# Substitutions in a minibinder against an ArsR family regulator

Target, an ArsR family transcriptional regulator from a Chloroflexota bacterium: MTIQPTESIAARDLRLLRDLYRALADPTRLRVCAILGESGPLSVNELSSRVGLSQPLMSWHLRILRTAGLIETRPHGREKLCALRPSAFEALAAAQRRLVAGDLRVAAAAGLDSGGLLGVR

Starting minibinder, 81 residues: GRPLSYSQRQDVVYIALDEMEDDEFDNEAEFMAKYNVAYARGVREYQRILDEGEEDEARARRRIRRAIRRGQREALRALRA

Structure prediction before any mutation:
């Protein structure tokens, strides 16, 4: 018998929000995202120049964004271009909307193993 | 020997950062320490290659990469000592 617990935000959404917020909780990384959104894909060298950081320090920030899934790299000649991953930002926005709208309340069938973000047990 | 051009220094930057792309780092300080030592060694090796007159680009690149990897190991050991 499956016991349905009190409903709240699914653990997956909370983990996603925390991880993405941590990656974005830095003025430099927010600027990088803004620049990439405006200009499209850019190299570490170009980002470094626009932000005013050394290339290795820029690469450190880009690694944090990449590990969180907010950007991806694409080869372009001998360079690598960094680009935003739009789907990651869409997932963040959707999870944030569910958080503040209460849409993550318990689904009646929350005891099912493959039911996704259901507040079952 | 002569100092490296901007383009040659950028080659060393790209090689050093590429060598670190898949590494795991505990923090920014570890990353920067490994990079700084690796970059310095890569630049010195490139200058040595130019002074020697090596013209085989693939061999030159392998030498630079090896020097960079040595620098990374040296920096990591210093951090963990």
């Amino acid at each position: 018998m499956t016991i349905q617990p009190t409903e709240s935000i699914a653990a997956r959404d909370l983990r996603l929000l925390r991880d993405l917020y941590r990656a974005l909780a830095d003025p430099t990384r927010l600027r990088v995202c803004a620049i990439l959104g405006e200009s499209g894909p850019l190299s570490v060298n170009e980002l470094s120049s626009r932000v005013g950081l050394s290339q290795p320090l820029m690469s450190w920030h880009l690694r944090i964004l990449r590990t969180a899934g907010l950007i991806e790299t694409r080869p372009h000649g001998r360079e690598k271009l960094c680009a935003l991953r739009p789907s990651a930002f869409e997932a963040l926005a959707a999870a944030q909307r569910r958080l503040v709208a209460g849409d993550l309340r318990v689904a009646a069938a929350a005891g099912l193993d493959s039911g996704g973000l259901l507040g079952v047990r | 020997g002569r100092p490296l051009s901007y383009s040659q220094r950028q080659d060393v930057v790209y090689i050093a950062l590429d060598e670190m792309e898949d590494d795991e780092f505990d923090n920014e300080a570890e990353f920067m320490a490994k990079y700084n030592v690796a970059y310095a060694r890569g630049v010195r090796e490139y200058q040595r290659i130019l002074d020697e007159g090596e013209e085989d680009e693939a061999r030159a690149r392998r030498r630079i990469r090896r020097a960079i990897r040595r620098g990374q190991r040296e920096a990591l050991r210093a951090l963990r000592a």

The site centers on a helical stretch of the target that presents Q55, P56, L57, S59, W60, R63 and R66. Target V44, N45, R78, E79 and K80 extend it, so nonpolar surface lies beside positive charge. The starting binder meets the site with helix 1, helix 2 and the loop between them.

All structures here are models, and every effect on binding is predicted from them, not measured. Each step alters the incumbent, the best design so far, and is compared with it.

## Helices 1 and 2 along the target helix

Step 1 makes E24D/Y35M, and computed binding goes down sharply. In the incumbent, binder Y35 in helix 2 rests against target P56, while loop residue E24 has no stable partner. The variant cannot be placed reliably, so its contacts are unknown. Aromatic rings stack well on proline, making the lost tyrosine a plausible cause, though the substitutions are not separated. The starting design stays.

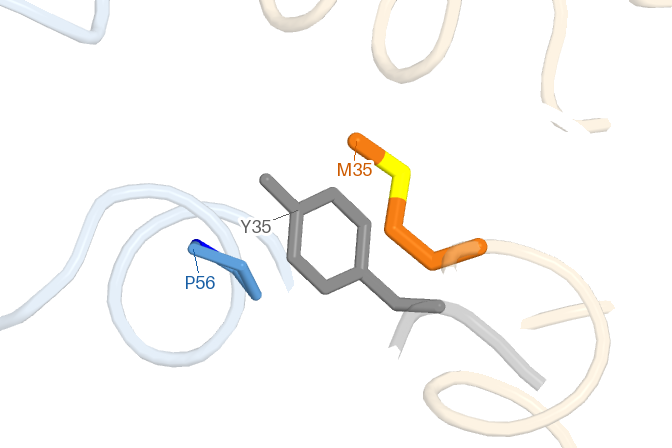
Binder Y35M beside target P56, with the old side chain gray, the new one orange and the target blue, as in all close-ups. The close-ups each come from a single predicted structure, whose polar contacts are dashed; the text counts only contacts that most of the models share.

Step 2, E21D/E28M, is computed to be favorable and becomes the incumbent. In helix 1, binder D21 keeps the salt bridge to target K80 and trades a backbone hydrogen bond with target R63 for a salt bridge to R66. In helix 2, binder M28 covers target L57 and W60 as the glutamate does, but brings no charge to these nonpolar side chains. Either change could explain the gain, which comes although binder R61 now lies near the similarly charged target R78.

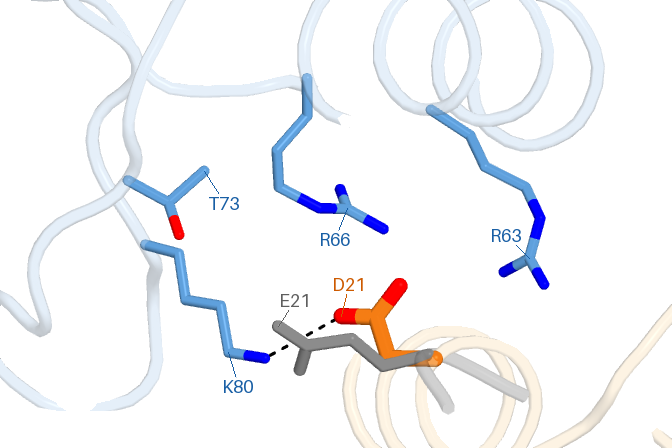
Binder E21D with target R63, R66, T73 and K80.

In step 3, Y6F/F31E is predicted to be very harmful. Binder Y6 in helix 1 hydrogen-bonds to target N45, and binder F31 in helix 2 lies against target P56, S59 and W60. The pair removes the tyrosine hydroxyl and puts a carboxylate in place of a well-packed ring. No trustworthy binding mode results, perhaps because charge suits that largely nonpolar patch poorly.

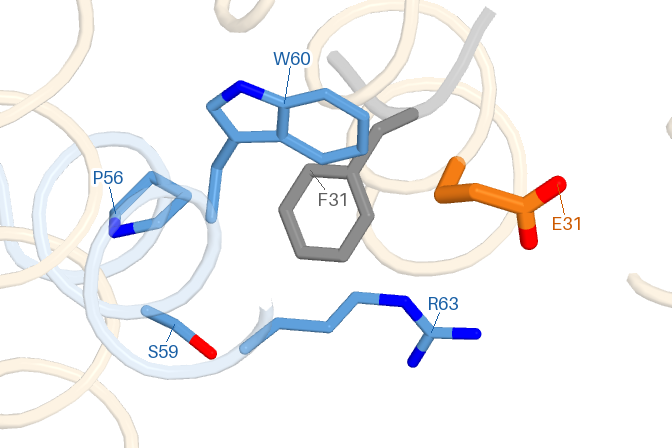
Binder F31E, laid onto the incumbent's pose, with target P56, S59, W60 and R63.

## The connecting loop and the interface margins

Computed binding goes down in step 4, with D18P/D23S. Binder P18 loses the aspartate's salt bridge to target K80 and, lacking an amide hydrogen, may distort helix 1. In the loop, binder S23 retains the backbone hydrogen bond to target R63. Binder F25 also parts from target R63, and binder F31 from target S59, suggesting a wider shift in fit.

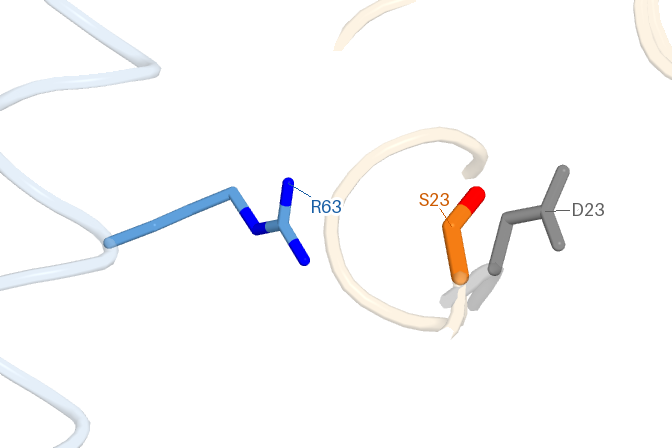
Binder D23S next to target R63.

Step 5 tries Y6L alone, which is predicted to be harmless but no improvement. Leucine gives up the hydrogen bond to target N45 and finds no lasting replacement, so that bond appears to contribute little. The incumbent keeps Y6.

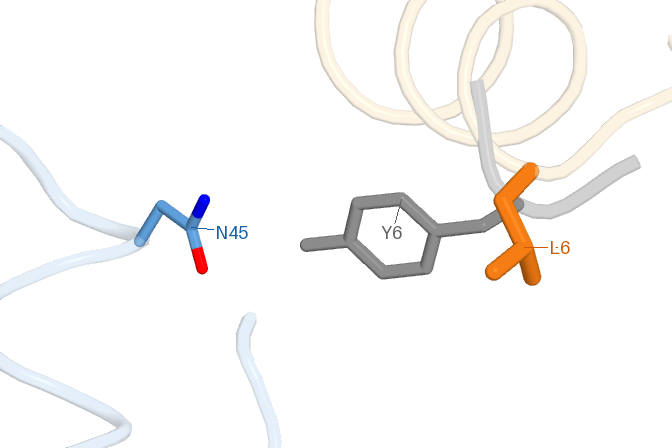
Binder Y6L near target N45.

With K34V in step 6, computed binding goes up, and the substitution is carried forward. Neither side chain at this helix 2 position holds a target contact, so local contacts do not explain the gain. Elsewhere, binder D22 forms salt bridges to target R63 and R66, and binder L17 gains a backbone hydrogen bond to target R63. Binder D21, F25 and F31 lose their respective contacts with target R66, R63 and S59. The benefit may be indirect.

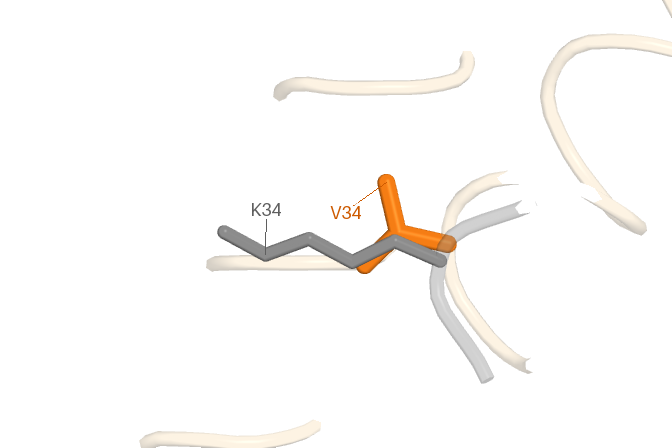
Binder K34V, with no target residue near enough to draw.

Step 7 introduces V13D/N27H and is computed to be strongly unfavorable. Binder V13 in helix 1 sits against target Q55, whereas binder N27 in the loop only grazes target W60. The variant has no dependable placement. Burying an aspartate where valine fits would carry a desolvation cost, a reasonable explanation, although the histidine may contribute.

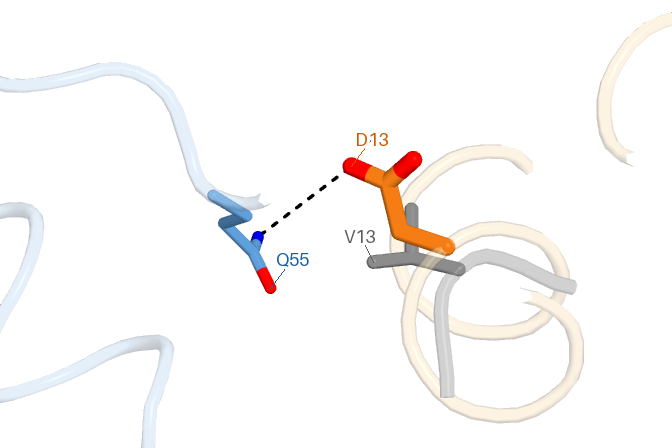
Binder V13D beside target Q55.

Y6N/D23V, step 8, is predicted to be helpful and gives the new incumbent. Binder N6 drops the hydrogen bond to target N45. Binder D23 has no persistent contact in the step 6 design, but V23 makes a backbone hydrogen bond to target R63. Binder D21 now pairs with target R66 and K80, and binder F25 returns to target R63, while the step 6 gains at binder L17 and D22 disappear. Valine may favor a loop shape that suits this arginine, but its effect is not isolated.

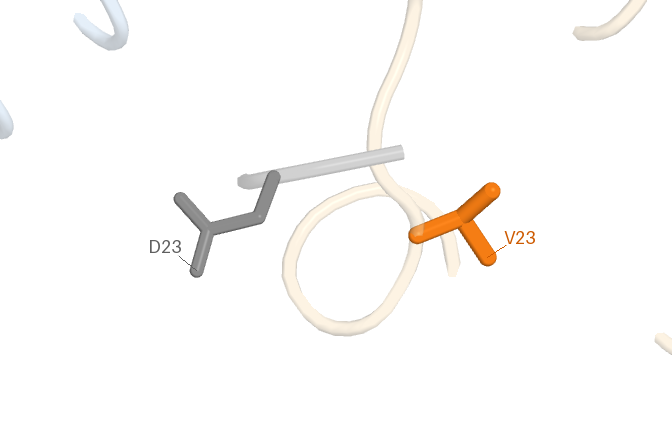
Binder D23V, with the old binder laid onto the new pose and no target residue near enough to draw.

## The surface from target Q55 to W60

Step 9 makes F31S, and computed binding goes down steeply. The incumbent's F31 spans target P56, W60 and R63, and with serine the binder cannot be positioned with confidence. This single substitution ties the loss to position 31, where a small polar side chain presumably cannot replace the ring's broad nonpolar contact.

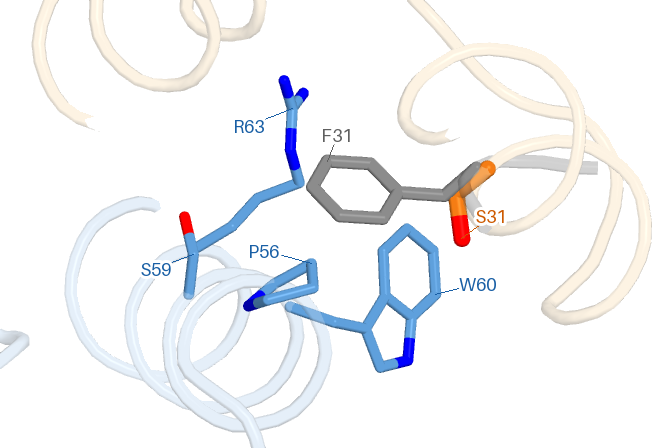
Binder F31S, laid onto the incumbent's pose, with target P56, S59, W60 and R63.

For step 10, Q10N/M28P is computed to be highly unfavorable. In helix 1, the shorter binder N10 loses glutamine's hydrogen bond to target Q55. Binder P28 still meets target W60 but no longer reaches L57, and binder Y14 comes away from target V44. Reduced reach at either position could matter, as could proline's constraint on the backbone.

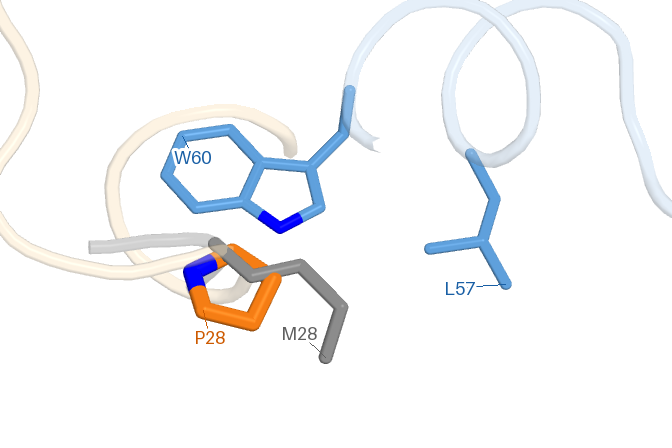
Binder M28P with target L57 and W60.

Step 11, Q10N/Y14D, is predicted to be harmful. Binder N10 again lacks the hydrogen bond and only brushes target N45 and Q55. Binder Y14, also in helix 1, lies against target V44 and E79 and hydrogen-bonds to the latter, whereas D14 merely skims target Q55. Both substitutions remove contacts, so neither takes sole blame. The milder loss than in step 10, which shares Q10N, suggests that M28P adds its own penalty there.

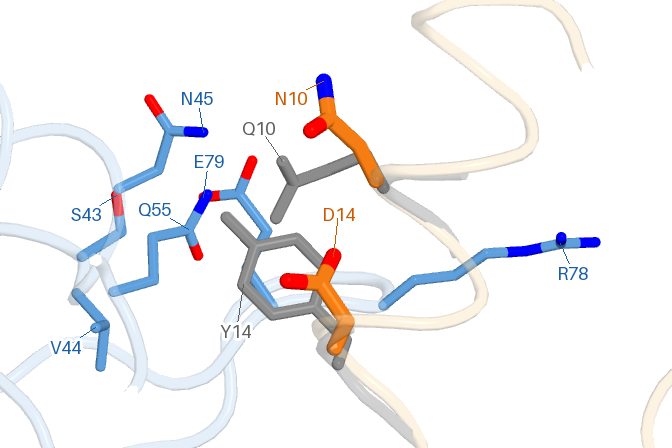
Binder Q10N/Y14D among target V44, N45, Q55, R78 and E79.

With L17Q/D21E in step 12, computed binding goes down by a wide margin. Binder L17 in helix 1 nestles against target Q55, P56 and S59, while Q17 instead touches target V44 and hydrogen-bonds to S59. Binder E21 keeps the salt bridge to target R66 but not K80, and binder F31 slips from target P56 to S59. The new polar contact may be poor compensation for uncovering the proline.

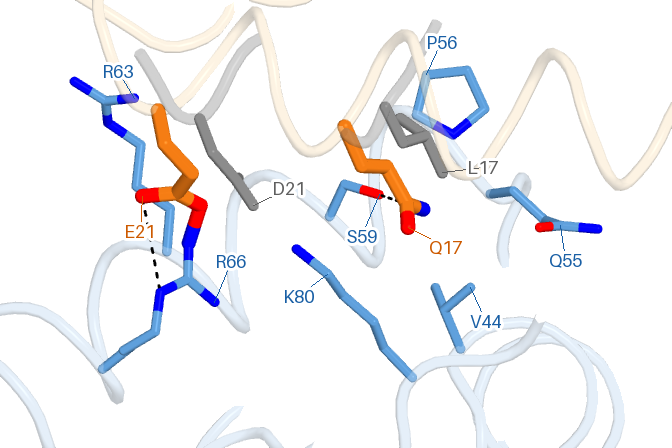
Binder L17Q/D21E with target V44, Q55, P56, S59, R63, R66 and K80.

Step 13 combines Y14F/M28A and is predicted to be very harmful. Without the hydroxyl, binder F14 loses its hydrogen bond to target E79, though it still leans on that residue and exchanges target V44 for N45. Binder A28 retains target W60 but misses L57, as proline does in step 10. That recurrence suggests position 28 needs length, although neither variant tests it alone.

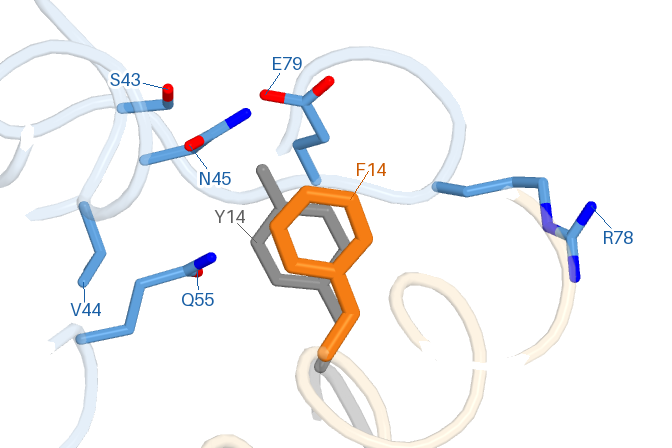
Binder Y14F among target V44, N45, Q55, R78 and E79.

F31I/Y35I, in step 14, is computed to be strongly unfavorable. Both of these helix 2 rings contact target P56 in the incumbent, and binder F31 also reaches target W60 and R63. The variant yields no reliable complex. Isoleucine is nonpolar too, so the loss points toward ring shape and size, or toward strain from beta-branching in the helix.

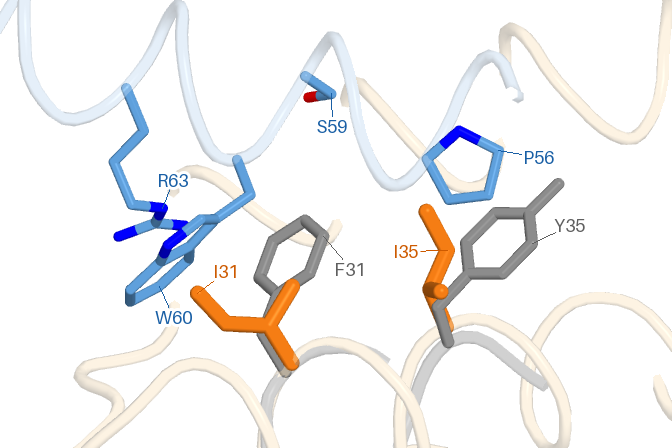
Binder F31I/Y35I, laid onto the incumbent's pose, with target P56, S59, W60 and R63.

Step 15 brings N27D/M32W, and computed binding goes down heavily. Binder M32 in helix 2 fits against target P56 and L57, and binder N27 lightly contacts target W60. The variant's placement is too uncertain to read contacts from. A rigid, bulky indole may not fit where flexible methionine does, though the added loop charge could also matter.

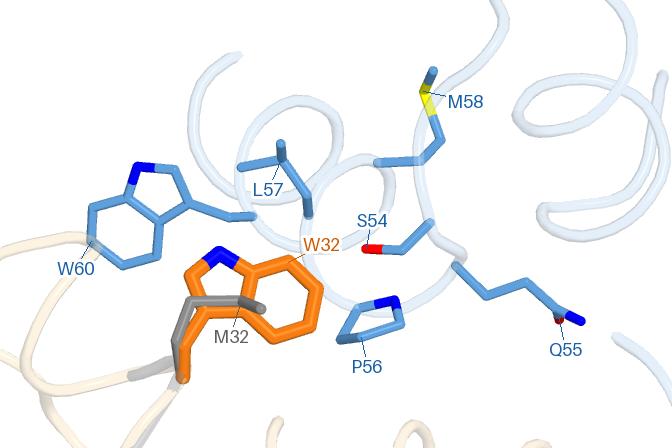
Binder M32W, laid onto the incumbent's pose, with target Q55, P56, L57 and W60.

## Helix 1 and the target's basic residues

In step 16, D18H/F31L is predicted to be severely harmful. Histidine removes the negative charge that pairs binder position 18 with target K80, and leucine removes the ring lying across target P56, W60 and R63. No convincing binding mode emerges. The result fits the other losses involving position 31, but the missing acid may share responsibility.

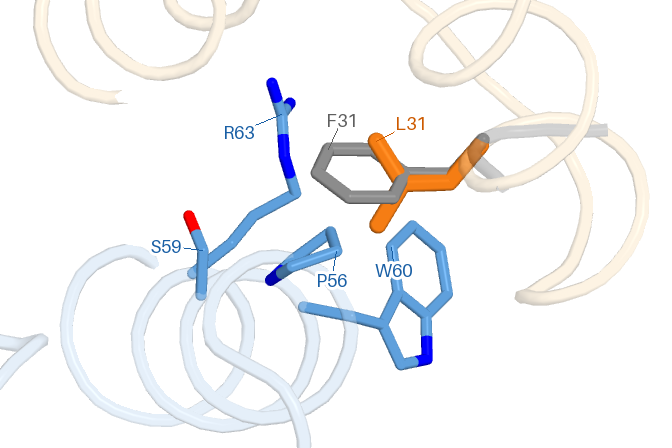
Binder F31L, laid onto the incumbent's pose, with target P56, S59, W60 and R63.

Step 17 tests D21E alone, and computed binding is essentially unchanged, so D21 stays. Both acids form salt bridges to target R66 and K80, suggesting that their length matters little. This points to L17Q as the main cause of the loss in step 12. It also hints that E28M drives the gain in step 2, although the background there differs.

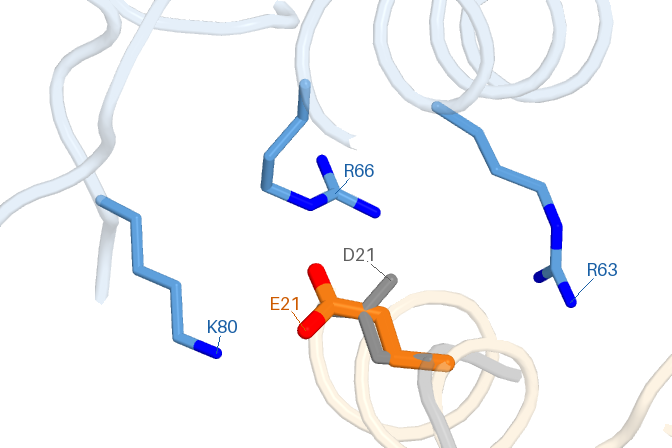
Binder D21E with target R63, R66 and K80.

## The whole interface

The best design overall is the step 8 incumbent, carrying Y6N/E21D/D23V/E28M/K34V. Its predicted binding is far better than that of the start, and its interface is modelled with confidence.

Final sequence: GRPLSNSQRQDVVYIALDEMDDVEFDNMAEFMAVYNVAYARGVREYQRILDEGEEDEARARRRIRRAIRRGQREALRALRA

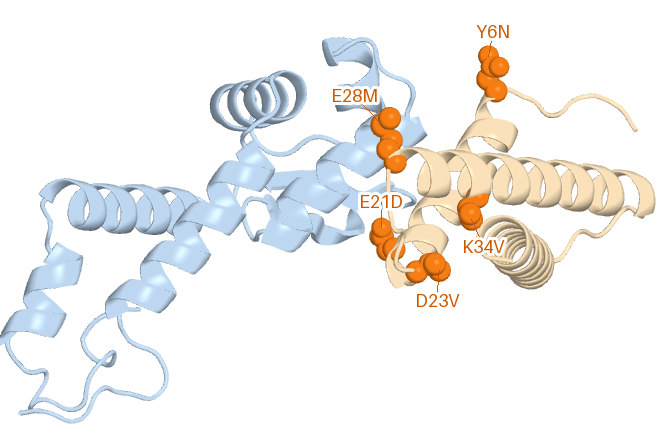
The final complex, with the target pale blue, the binder pale orange and side chains that differ from the start as orange spheres.

The predictions favor well-fitted nonpolar cover over target P56, L57 and W60. The clearest evidence supports phenylalanine at binder position 31 and leucine at 17. Paired substitutions also support a long, uncharged side chain at 28, flexible methionine at 32 and an aromatic ring at 35.

Around that patch, the favored models place binder Q10 and V13 at target Q55, and binder Y14 at target V44 and E79. Acids meet the basic residues: binder D11 and E57 at target R78, binder D18 at target K80, and either aspartate or glutamate at binder position 21 between target R66 and K80. The binder loop holds target R63 through F25 and the V23 backbone. Binder position 6 tolerates leucine or asparagine, and valine is preferred to lysine at 34 without direct contact.

The predictions disfavor polar replacements for binder L17 and F31. Less certainly, they also argue against shortening positions 10 or 28, enlarging 32, putting an acid at 13 or 14, and giving up the acid at 18.